# Side-chain preferences at an antibody interface with MerR

The surface that this antibody Fv covers runs from the end of a helix through a long loop, where charged and nonpolar side chains lie close together, and extends to the target's amino terminus. The target is the bacterial mercuric resistance operon regulatory protein, MerR.

Target sequence: MPSMIMRIGELAKSAGVSVETVRYYQRRGLLDIPERPYGENRHYSTSHRDRLYFIKRAQALGFTLSEISSLLELSASDCAEVESVANRKLLLVREKLNDLAKIEAVLEQAVASCKDRKPYEGCPIIESLIEEKN

Starting design: VH: QVQLVQSGAEVKKPGSSVKVSCKASGYSFTAFRISWVRQAPGQGLEYLGIINQDLPWINYNEKFKGRVTITADKSTSTAYMELSSLRSEDTAVYYCARLLRGTAGGRRRREVWGQGTMVTVSS VL: DVVMTQSPLSLPVTLGQPASISCRSSQSLLFDDYLNQLYWFQQRPGQSPRRLIYEASNLDSGVPDRFSGSGSGTDFTLKISRVEAEDVGVYYCMQGQQLPRTFGQGTKLEIK

Structure prediction before any mutation:
């Protein structure tokens, strides 16, 4: 049975989010609002659930909703134009990876500095977080 | 490029049927629903129905129930609309469309219309 | 069915002047008390319809910013701040709140 018809509550539960979260993504244009047949509830599908999973994971990785919208555009693209669009999105992903790597390096240095702390010195972690690193 | 390309114009006699095709390209066919809309000469737009190819699921405008049949063939990315028991007032341009409710920013998630298919019903 | 009523049905306008089109629905078009499921389309002579405005007030991609939409619930307005020759055509509102989708009667915009 390939058809999986869900109501919004079932959809939210299946994706591990609240109904409010589903509505929020719909308001932001990230998730489809299915047609409402006369006398029936809206029909949600596994496609909506999979979209919710993607949005949820991308937000956890620090993507903005605008960036997530840009990434979602690839799922609607034809094959002839995919390379150009994918390259632009890849640059976005690489920028995020680079920023996270810089944060990692700062925290590693701060942790190491805190282990070498001596009496009368300020906390190196706090001092490191105050300084702007190039 | 996202496109909906429809079959060519048809001239039909009253009482016969017409089947208009709508071939989608440039996107995953089952990702977006296809609606059918018609426009009689000099008149406004009139909704016929919609197919969700993924579930699947179909809804018809009650005005046309019993005369309109909407289908899709996933293997050819093509939707079809068949109208039976044709009358002269069914003379119109028939459109297929990917009607969207709204989206954040994506060109490829935009509304798309076919070019229209003129169906003329005359004795 | 949700009835959509447009006014005026004929709108002659001088180039460079503003134009305003009203659309009213027989039922509220608010989804989740926030999103109005109201859309505006332009149909130029001999062409397929083109969406201008989605969800009452959001300008579609590639639409000039002289177009704007406003309103909520049951009363909606499309405005053109300065009409240009390319704006000639018929304008339709459509509701997406409930099937069947229904259109207003259309407003024919003409240059005087």
């Amino acid at each position: 049975m390939p058809s999986m018809i869900m109501r919004i509550g079932e959809l939210a539960k299946s994706a591990g989010v609240s109904v409010e979260t589903v509505r929020y993504y719909q308001r932001r244009g990230l998730l489809d609002i299915p047609e409402r047949p006369y006398g029936e509830n809206r029909h949600y599908s596994t496609s909506h659930r999979d979209r919710l999973y993607f949005i949820k994971r991308a937000q956890a990785l620090g993507f903005t909703l605008s960036e997530i919208s840009s990434l979602l555009e690839l799922s609607a693209s034809d094959c002839a134009e995919v390379e150009s669009v994918a390259n632009r999105k890849l640059l976005l992903v690489r920028e995020k990876l680079n920023d996270l790597a810089k944060i990692e390096a700062v925290l590693e240095q701060a942790v190491a500095s805190c282990k070498d702390r001596k009496p009368y010195e300020g906390c190196p972690i706090i001092e490191s977080l105050i300084e702007e690193k190039n | 490029q996202v496109q909906l390309v429809q079959s060519g114009a048809e001239v039909k006699k009253p009482g016969s049927s017409v089947k208009v095709s709508c071939k989608a390209s440039g996107y995953s066919f089952t990702a977006f629903r296809i609606s059918w809309v018609r426009q009689a000469p000099g008149q406004g737009l009139e909704y016929l129905g919609i197919i969700n190819q993924d579930l699947p699921w179909i809804n018809y405008n009650e005005k046309f129930k019993g005369r309109v049949t909407i289908t899709a063939d996933k293997s050819t990315s093509t939707a079809y609309m068949e109208l039976s028991s044709l009358r002269s007032e069914d003379t119109a341009v028939y459109y297929c469309a990917r009607l969207l409710r709204g989206t954040a920013g994506g060109r490829r998630r935009r509304e798309v219309w076919g070019q229209g298919t003129m169906v003329t019903v005359s004795s | 069915d949700v009835v959509m009523t447009q006014s005026p049905l004929s709108l002659p306008v001088t180039l460079g002047q503003p134009a305003s089109i009203s659309c009213r629905s027989s039922q509220s078009l608010l989804f989740d008390d926030y999103l109005n499921q109201l859309y505006w389309f332009q149909q130029r002579p001999g062409q397929s319809p083109r969406r201008l405005i989605y969800e009452a007030s959001n300008l579609d991609s590639g639409v000039p910013d002289r177009f704007s939409g406003s309103g909520s619930g049951t009363d909606f307005t499309l405005k053109i701040s300065r009409v240009e020759a390319e704006d000639v055509g018929v304008y339709y509102c459509m509701q997406g709140q409930q099937l069947p989708r229904t259109f207003g009667q259309g407003t024919k915009l003409e240059i005087k």

Residues are numbered sequentially along each chain, without an antibody numbering scheme. Binder residues are labelled heavy or light. Each round makes one swap in the incumbent, the best design so far, and is judged against it. However plausible they seem, all structures and binding effects here are computed predictions, not measurements.

## Light CDR1 and heavy CDR2

Round 1 swaps L to Y at light position 35, in CDR1, where the leucine rests against target R27. By the model's reckoning, the variant is a far weaker binder than the incumbent. It yields no reliable pose, so its contacts are unknown, although the larger ring may fit poorly beside the target helix.

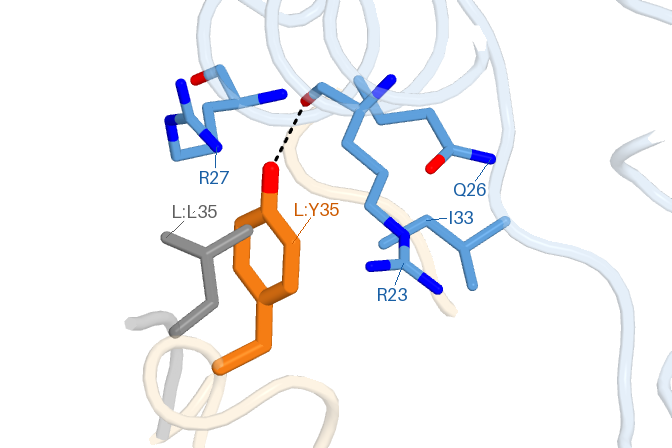
L to Y at light position 35, with the old side chain in gray, the new one in orange, and target R23, Q26, R27 and I33 in blue. Each close-up shows one of several predicted models, with close polar atoms joined by dashes; the text counts only contacts that most of the models share.

Round 2 swaps D to T at heavy position 54, in CDR2, where the aspartate hydrogen-bonds to target S47. Predicted affinity is sharply down. The complex cannot be modelled with confidence, but a neutral, branched threonine is plausibly a poorer partner than a carboxylate for the serine hydroxyl.

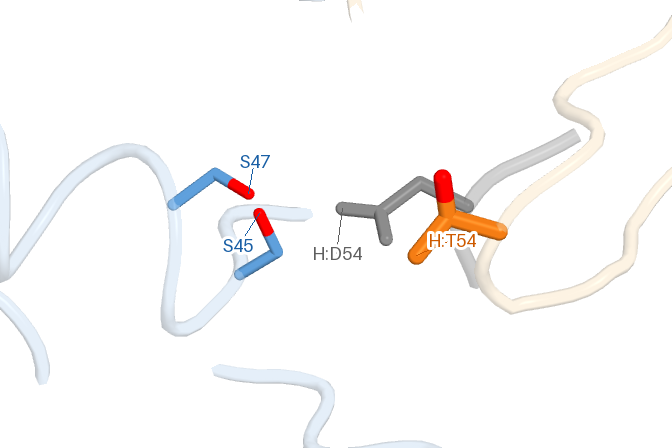
D to T at heavy position 54, with the variant laid onto the earlier pose beside target S45 and S47.

Round 3 returns to the leucine lying against target R27, swapping L to Q at light position 35. When this swap enters the incumbent, modelled binding is greatly weakened, and again no trustworthy pose emerges. Since an aromatic and a polar replacement both fare badly, the site may prefer a nonpolar side chain of modest size.

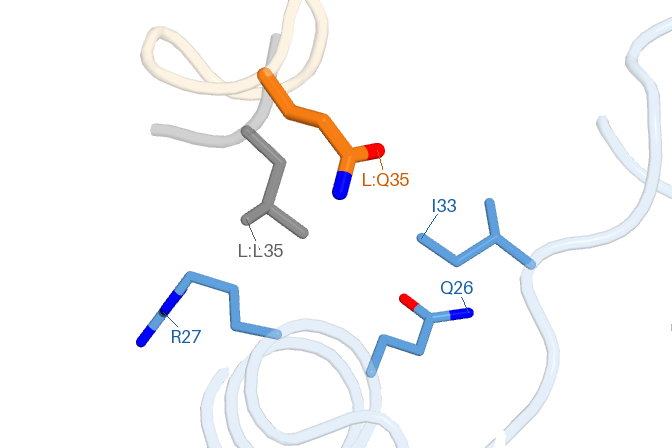
L to Q at light position 35, near target Q26, R27 and I33.

Round 4 swaps P to E at heavy position 56, where the proline has no steady contact with the target. The model rates the variant a stronger binder, and it becomes the incumbent. The glutamate packs against target P2. Nearby, heavy D54 gains hydrogen bonds to target S3, including a backbone pairing, and heavy L55 settles against the same serine. No new salt bridge appears, so the benefit may owe more to freeing the loop from proline's constraints than to adding charge.

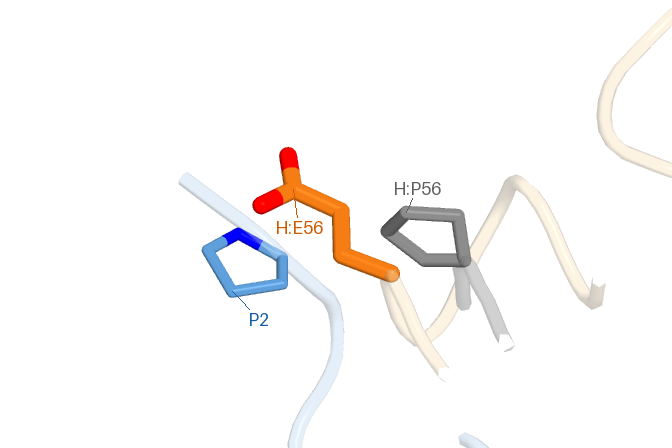
P to E at heavy position 56, beside target P2.

## The light chain along the target helix and loop

Round 5 swaps Q to F at light position 37, where the glutamine only grazes target I33. Computed affinity is up, and the swap is carried forward. The ring packs against I33, probably giving that nonpolar side chain better cover than an amide can. Light Y34 also gains a hydrogen bond to the backbone of target R27, as does light Q98 to target R36, while light F31 and D32 give up some packing on the helix.

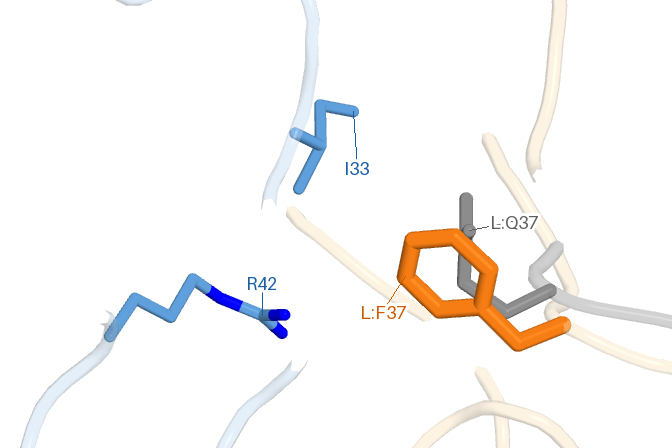
Q to F at light position 37, with target I33 and R42.

Round 6 swaps L to Q at light position 99, in CDR3. The leucine lies across target E35, R36 and P37, and its backbone bonds to that of R36. With glutamine in its place, predicted binding is much weaker. The backbone bond and P37 contact survive, and a hydrogen bond to E35 forms, but packing on E35 and R36 disappears. The salt bridge from heavy R33 to target E35 gives way to one from heavy R101, and heavy CDR2 loosens at the target's amino terminus. The new polar contacts apparently cannot repay the lost packing.

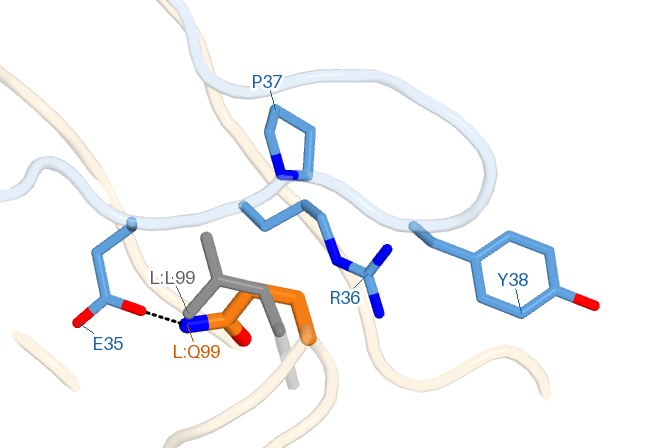
L to Q at light position 99, alongside target E35, R36, P37 and Y38.

Round 7 swaps D to K at light position 32, whose aspartate forms a salt bridge with target R27. By the model's estimate, this variant binds far more weakly than the incumbent. No dependable pose is available, but repulsion is a reasonable explanation, since the swap puts a positive charge near target R23 and R27.

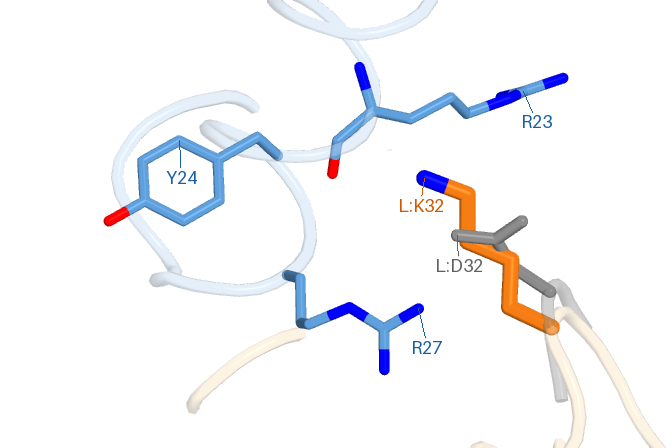
D to K at light position 32, with the variant laid onto the earlier pose near target R23, Y24 and R27.

## Heavy CDR3 at the rim and CDR2 at the serines

Round 8 swaps R to E at heavy position 107, in CDR3, where the arginine leans on target E73. Predicted affinity is about level, and the incumbent stays. The glutamate finds no lasting partner, which suggests that the original contact contributes little.

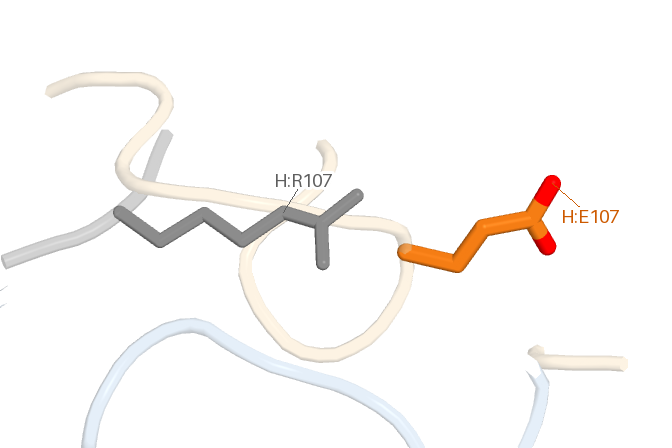
R to E at heavy position 107, with the old binder laid onto the new pose and no target residue close enough to draw.

Round 9 swaps D to N at heavy position 54. In this incumbent, the aspartate hydrogen-bonds to target S3, S45 and S47 and pairs its backbone with that of S3. Once asparagine is introduced, computed binding is greatly weakened, and the binder cannot be placed reliably. Asparagine nearly matches aspartate in shape, so the serines seem to favor the carboxylate itself, a strong hydrogen-bond acceptor.

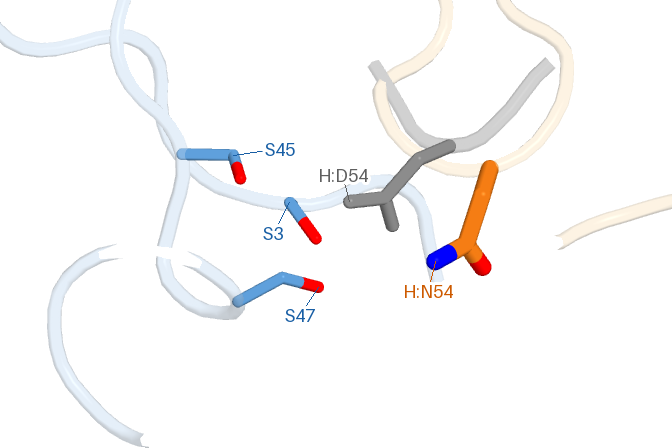
D to N at heavy position 54, with the variant laid onto the earlier pose among target S3, S45 and S47.

Round 10 repeats D to T at heavy position 54, now with the aspartate engaged in that wider serine network. The model judges the variant a weaker binder than the incumbent. Threonine only brushes target S47, and heavy L55 and E56 lose their packing on the amino terminus. New links from heavy R109 to target E73 and from light Q97 to target R42 do not appear to compensate. The aspartate probably helps hold its neighbors in place.

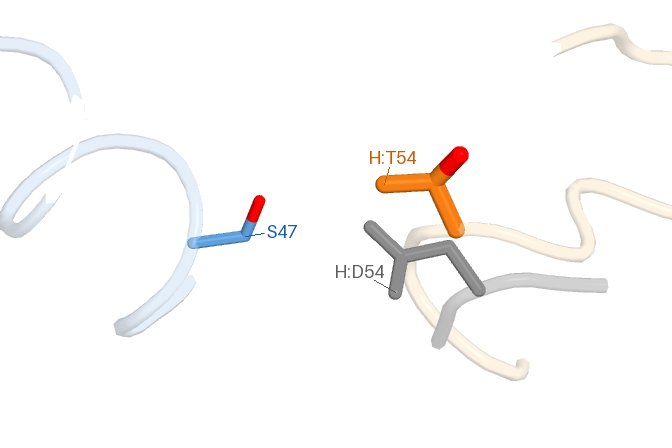
D to T at heavy position 54, with the old binder laid onto the new pose near target S47.

## Contacts with the target backbone

Round 11 swaps Y to L at light position 34, where the tyrosine packs against target R27 and hydrogen-bonds to its backbone. Expected affinity is essentially flat, so tyrosine is retained. Leucine keeps the packing without the hydrogen bond, and light Q98 loses its bond to target R36. Packing may therefore be the main contribution of this position.

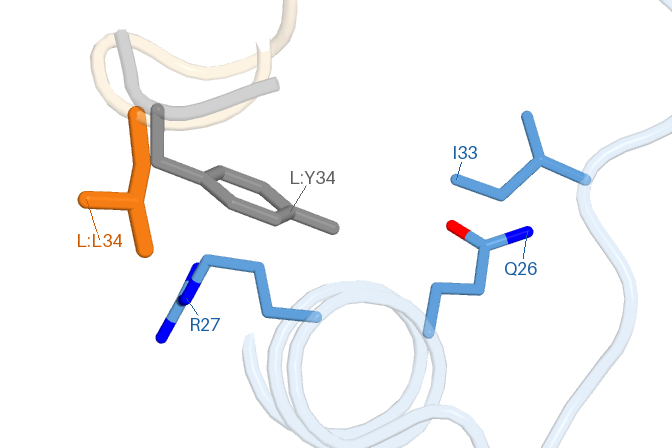
Y to L at light position 34, with target Q26, R27 and I33.

Round 12 swaps R to V at heavy position 101. The arginine hydrogen-bonds to the backbone of target I33 and P34 and lies against E35, close to the like charge of target R42. When valine is introduced, predicted binding improves, and the variant becomes the incumbent. Valine itself scarcely reaches I33, but heavy G102 now pairs with that residue's backbone, and heavy A104 packs against target L30 and L31. Salt bridges from heavy R33 to target D32 and from light R101 to target E35 are lost. Removing bulk and charge repulsion plausibly lets heavy CDR3 lie closer to the target loop.

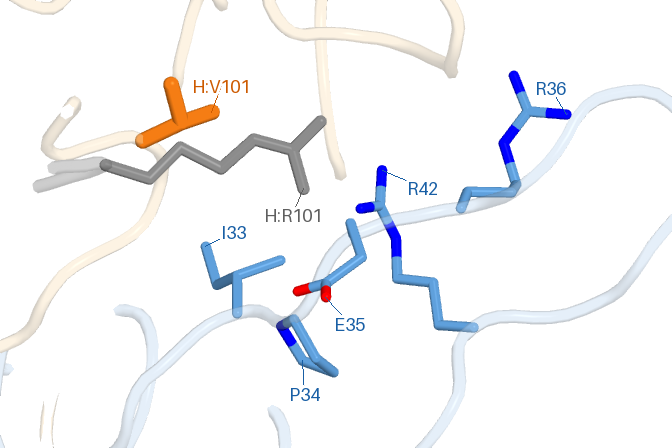
R to V at heavy position 101, near target I33, P34, E35, R36 and R42.

Round 13 swaps Y to G at light position 34, where the tyrosine now bonds to the backbone of target Q26 and R27 while resting on R27. The model reckons this variant a weaker binder than the incumbent. Glycine makes no stable contact, and light Q97 and Q98 lose hydrogen bonds, although light F31 regains packing on target Q26 and light D32 its salt bridge to R27. Given the earlier tolerance of leucine, the likely cost is lost packing, perhaps with added loop flexibility.

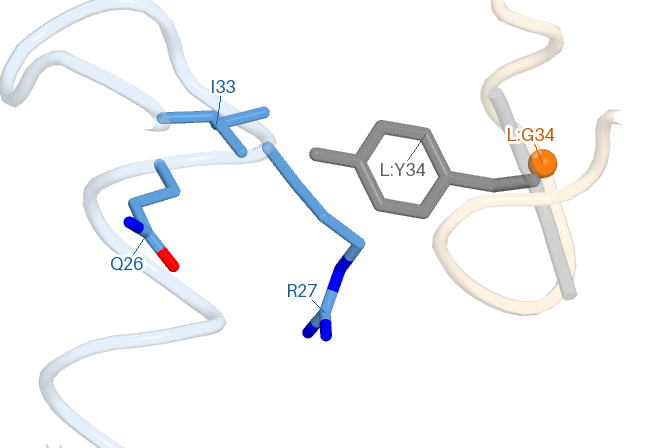
Y to G at light position 34, with target Q26, R27 and I33.

Round 14 swaps A to S at heavy position 104. The alanine nestles against target L30, L31 and D32, with its backbone hydrogen-bonded to D32. Modelled affinity holds about steady, and the swap is not kept. Serine preserves these contacts and adds a hydrogen bond to D32, while heavy G105 loses its backbone pairing with target G29. The gain and loss may roughly cancel.

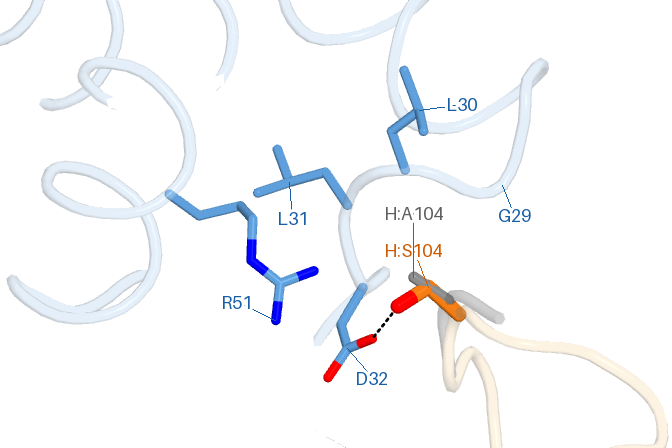
A to S at heavy position 104, among target G29, L30, L31, D32 and R51.

## Light CDR3 beside the target loop

Round 15 swaps Q to W at light position 98, whose glutamine hydrogen-bonds to target R36. With tryptophan introduced, predicted binding is essentially unchanged, and the incumbent stands. The ring packs against target R36 and Y38, and light Q27 also engages Y38, but light L99 loses its contact with target P37. The added packing seems only to replace what is given up.

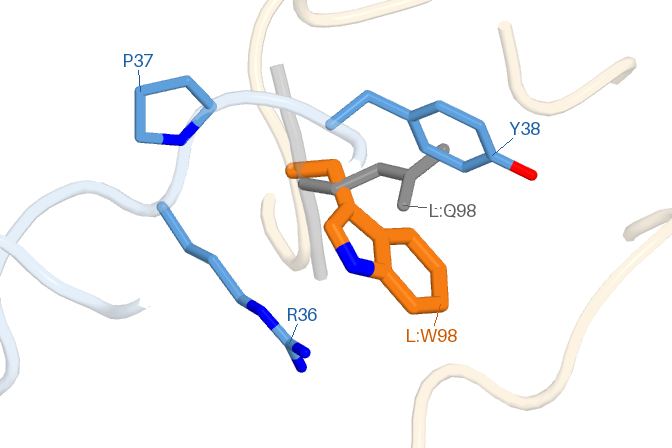
Q to W at light position 98, beside target R36, P37 and Y38.

## The interface as a whole

The best design is the incumbent from round 12. It combines P to E at heavy position 56, Q to F at light position 37 and R to V at heavy position 101. It is predicted to bind far better than the starting design, although its modelled interface carries only moderate confidence.

Final design: VH: QVQLVQSGAEVKKPGSSVKVSCKASGYSFTAFRISWVRQAPGQGLEYLGIINQDLEWINYNEKFKGRVTITADKSTSTAYMELSSLRSEDTAVYYCARLLVGTAGGRRRREVWGQGTMVTVSS VL: DVVMTQSPLSLPVTLGQPASISCRSSQSLLFDDYLNFLYWFQQRPGQSPRRLIYEASNLDSGVPDRFSGSGSGTDFTLKISRVEAEDVGVYYCMQGQQLPRTFGQGTKLEIK

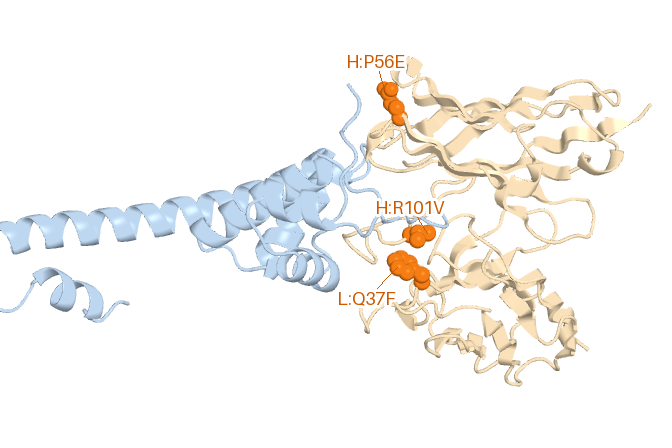
The whole final complex, with the target in pale blue, the binder in pale orange and the side chains that differ from the start as orange spheres.

At the target's serines and amino terminus, the predictions favor aspartate at heavy position 54, flanked by the packing of heavy L55 and by glutamate in place of proline at heavy position 56. Along the target loop from I33 to P37, they favor nonpolar cover from light F37 and L99. Valine is preferred to arginine at heavy position 101, apparently because it lets the neighboring backbone engage the target, and a small alanine or serine serves at heavy position 104. Heavy R33, heavy W57 and light F31 also contact this loop, but their importance is untested.

Beside target R27, the predictions favor a side chain large enough to pack at light position 34, leucine at light position 35 and aspartate over lysine at light position 32, although the last two make no steady contact in the final model. Heavy position 107 and light position 98 tolerate the substantial changes tried. The changes to avoid, on these predictions, are neutralizing heavy D54, making light L99 polar, putting tyrosine or glutamine in place of light L35, stripping the side chain from light position 34, and bringing positive charge close to the target's arginines.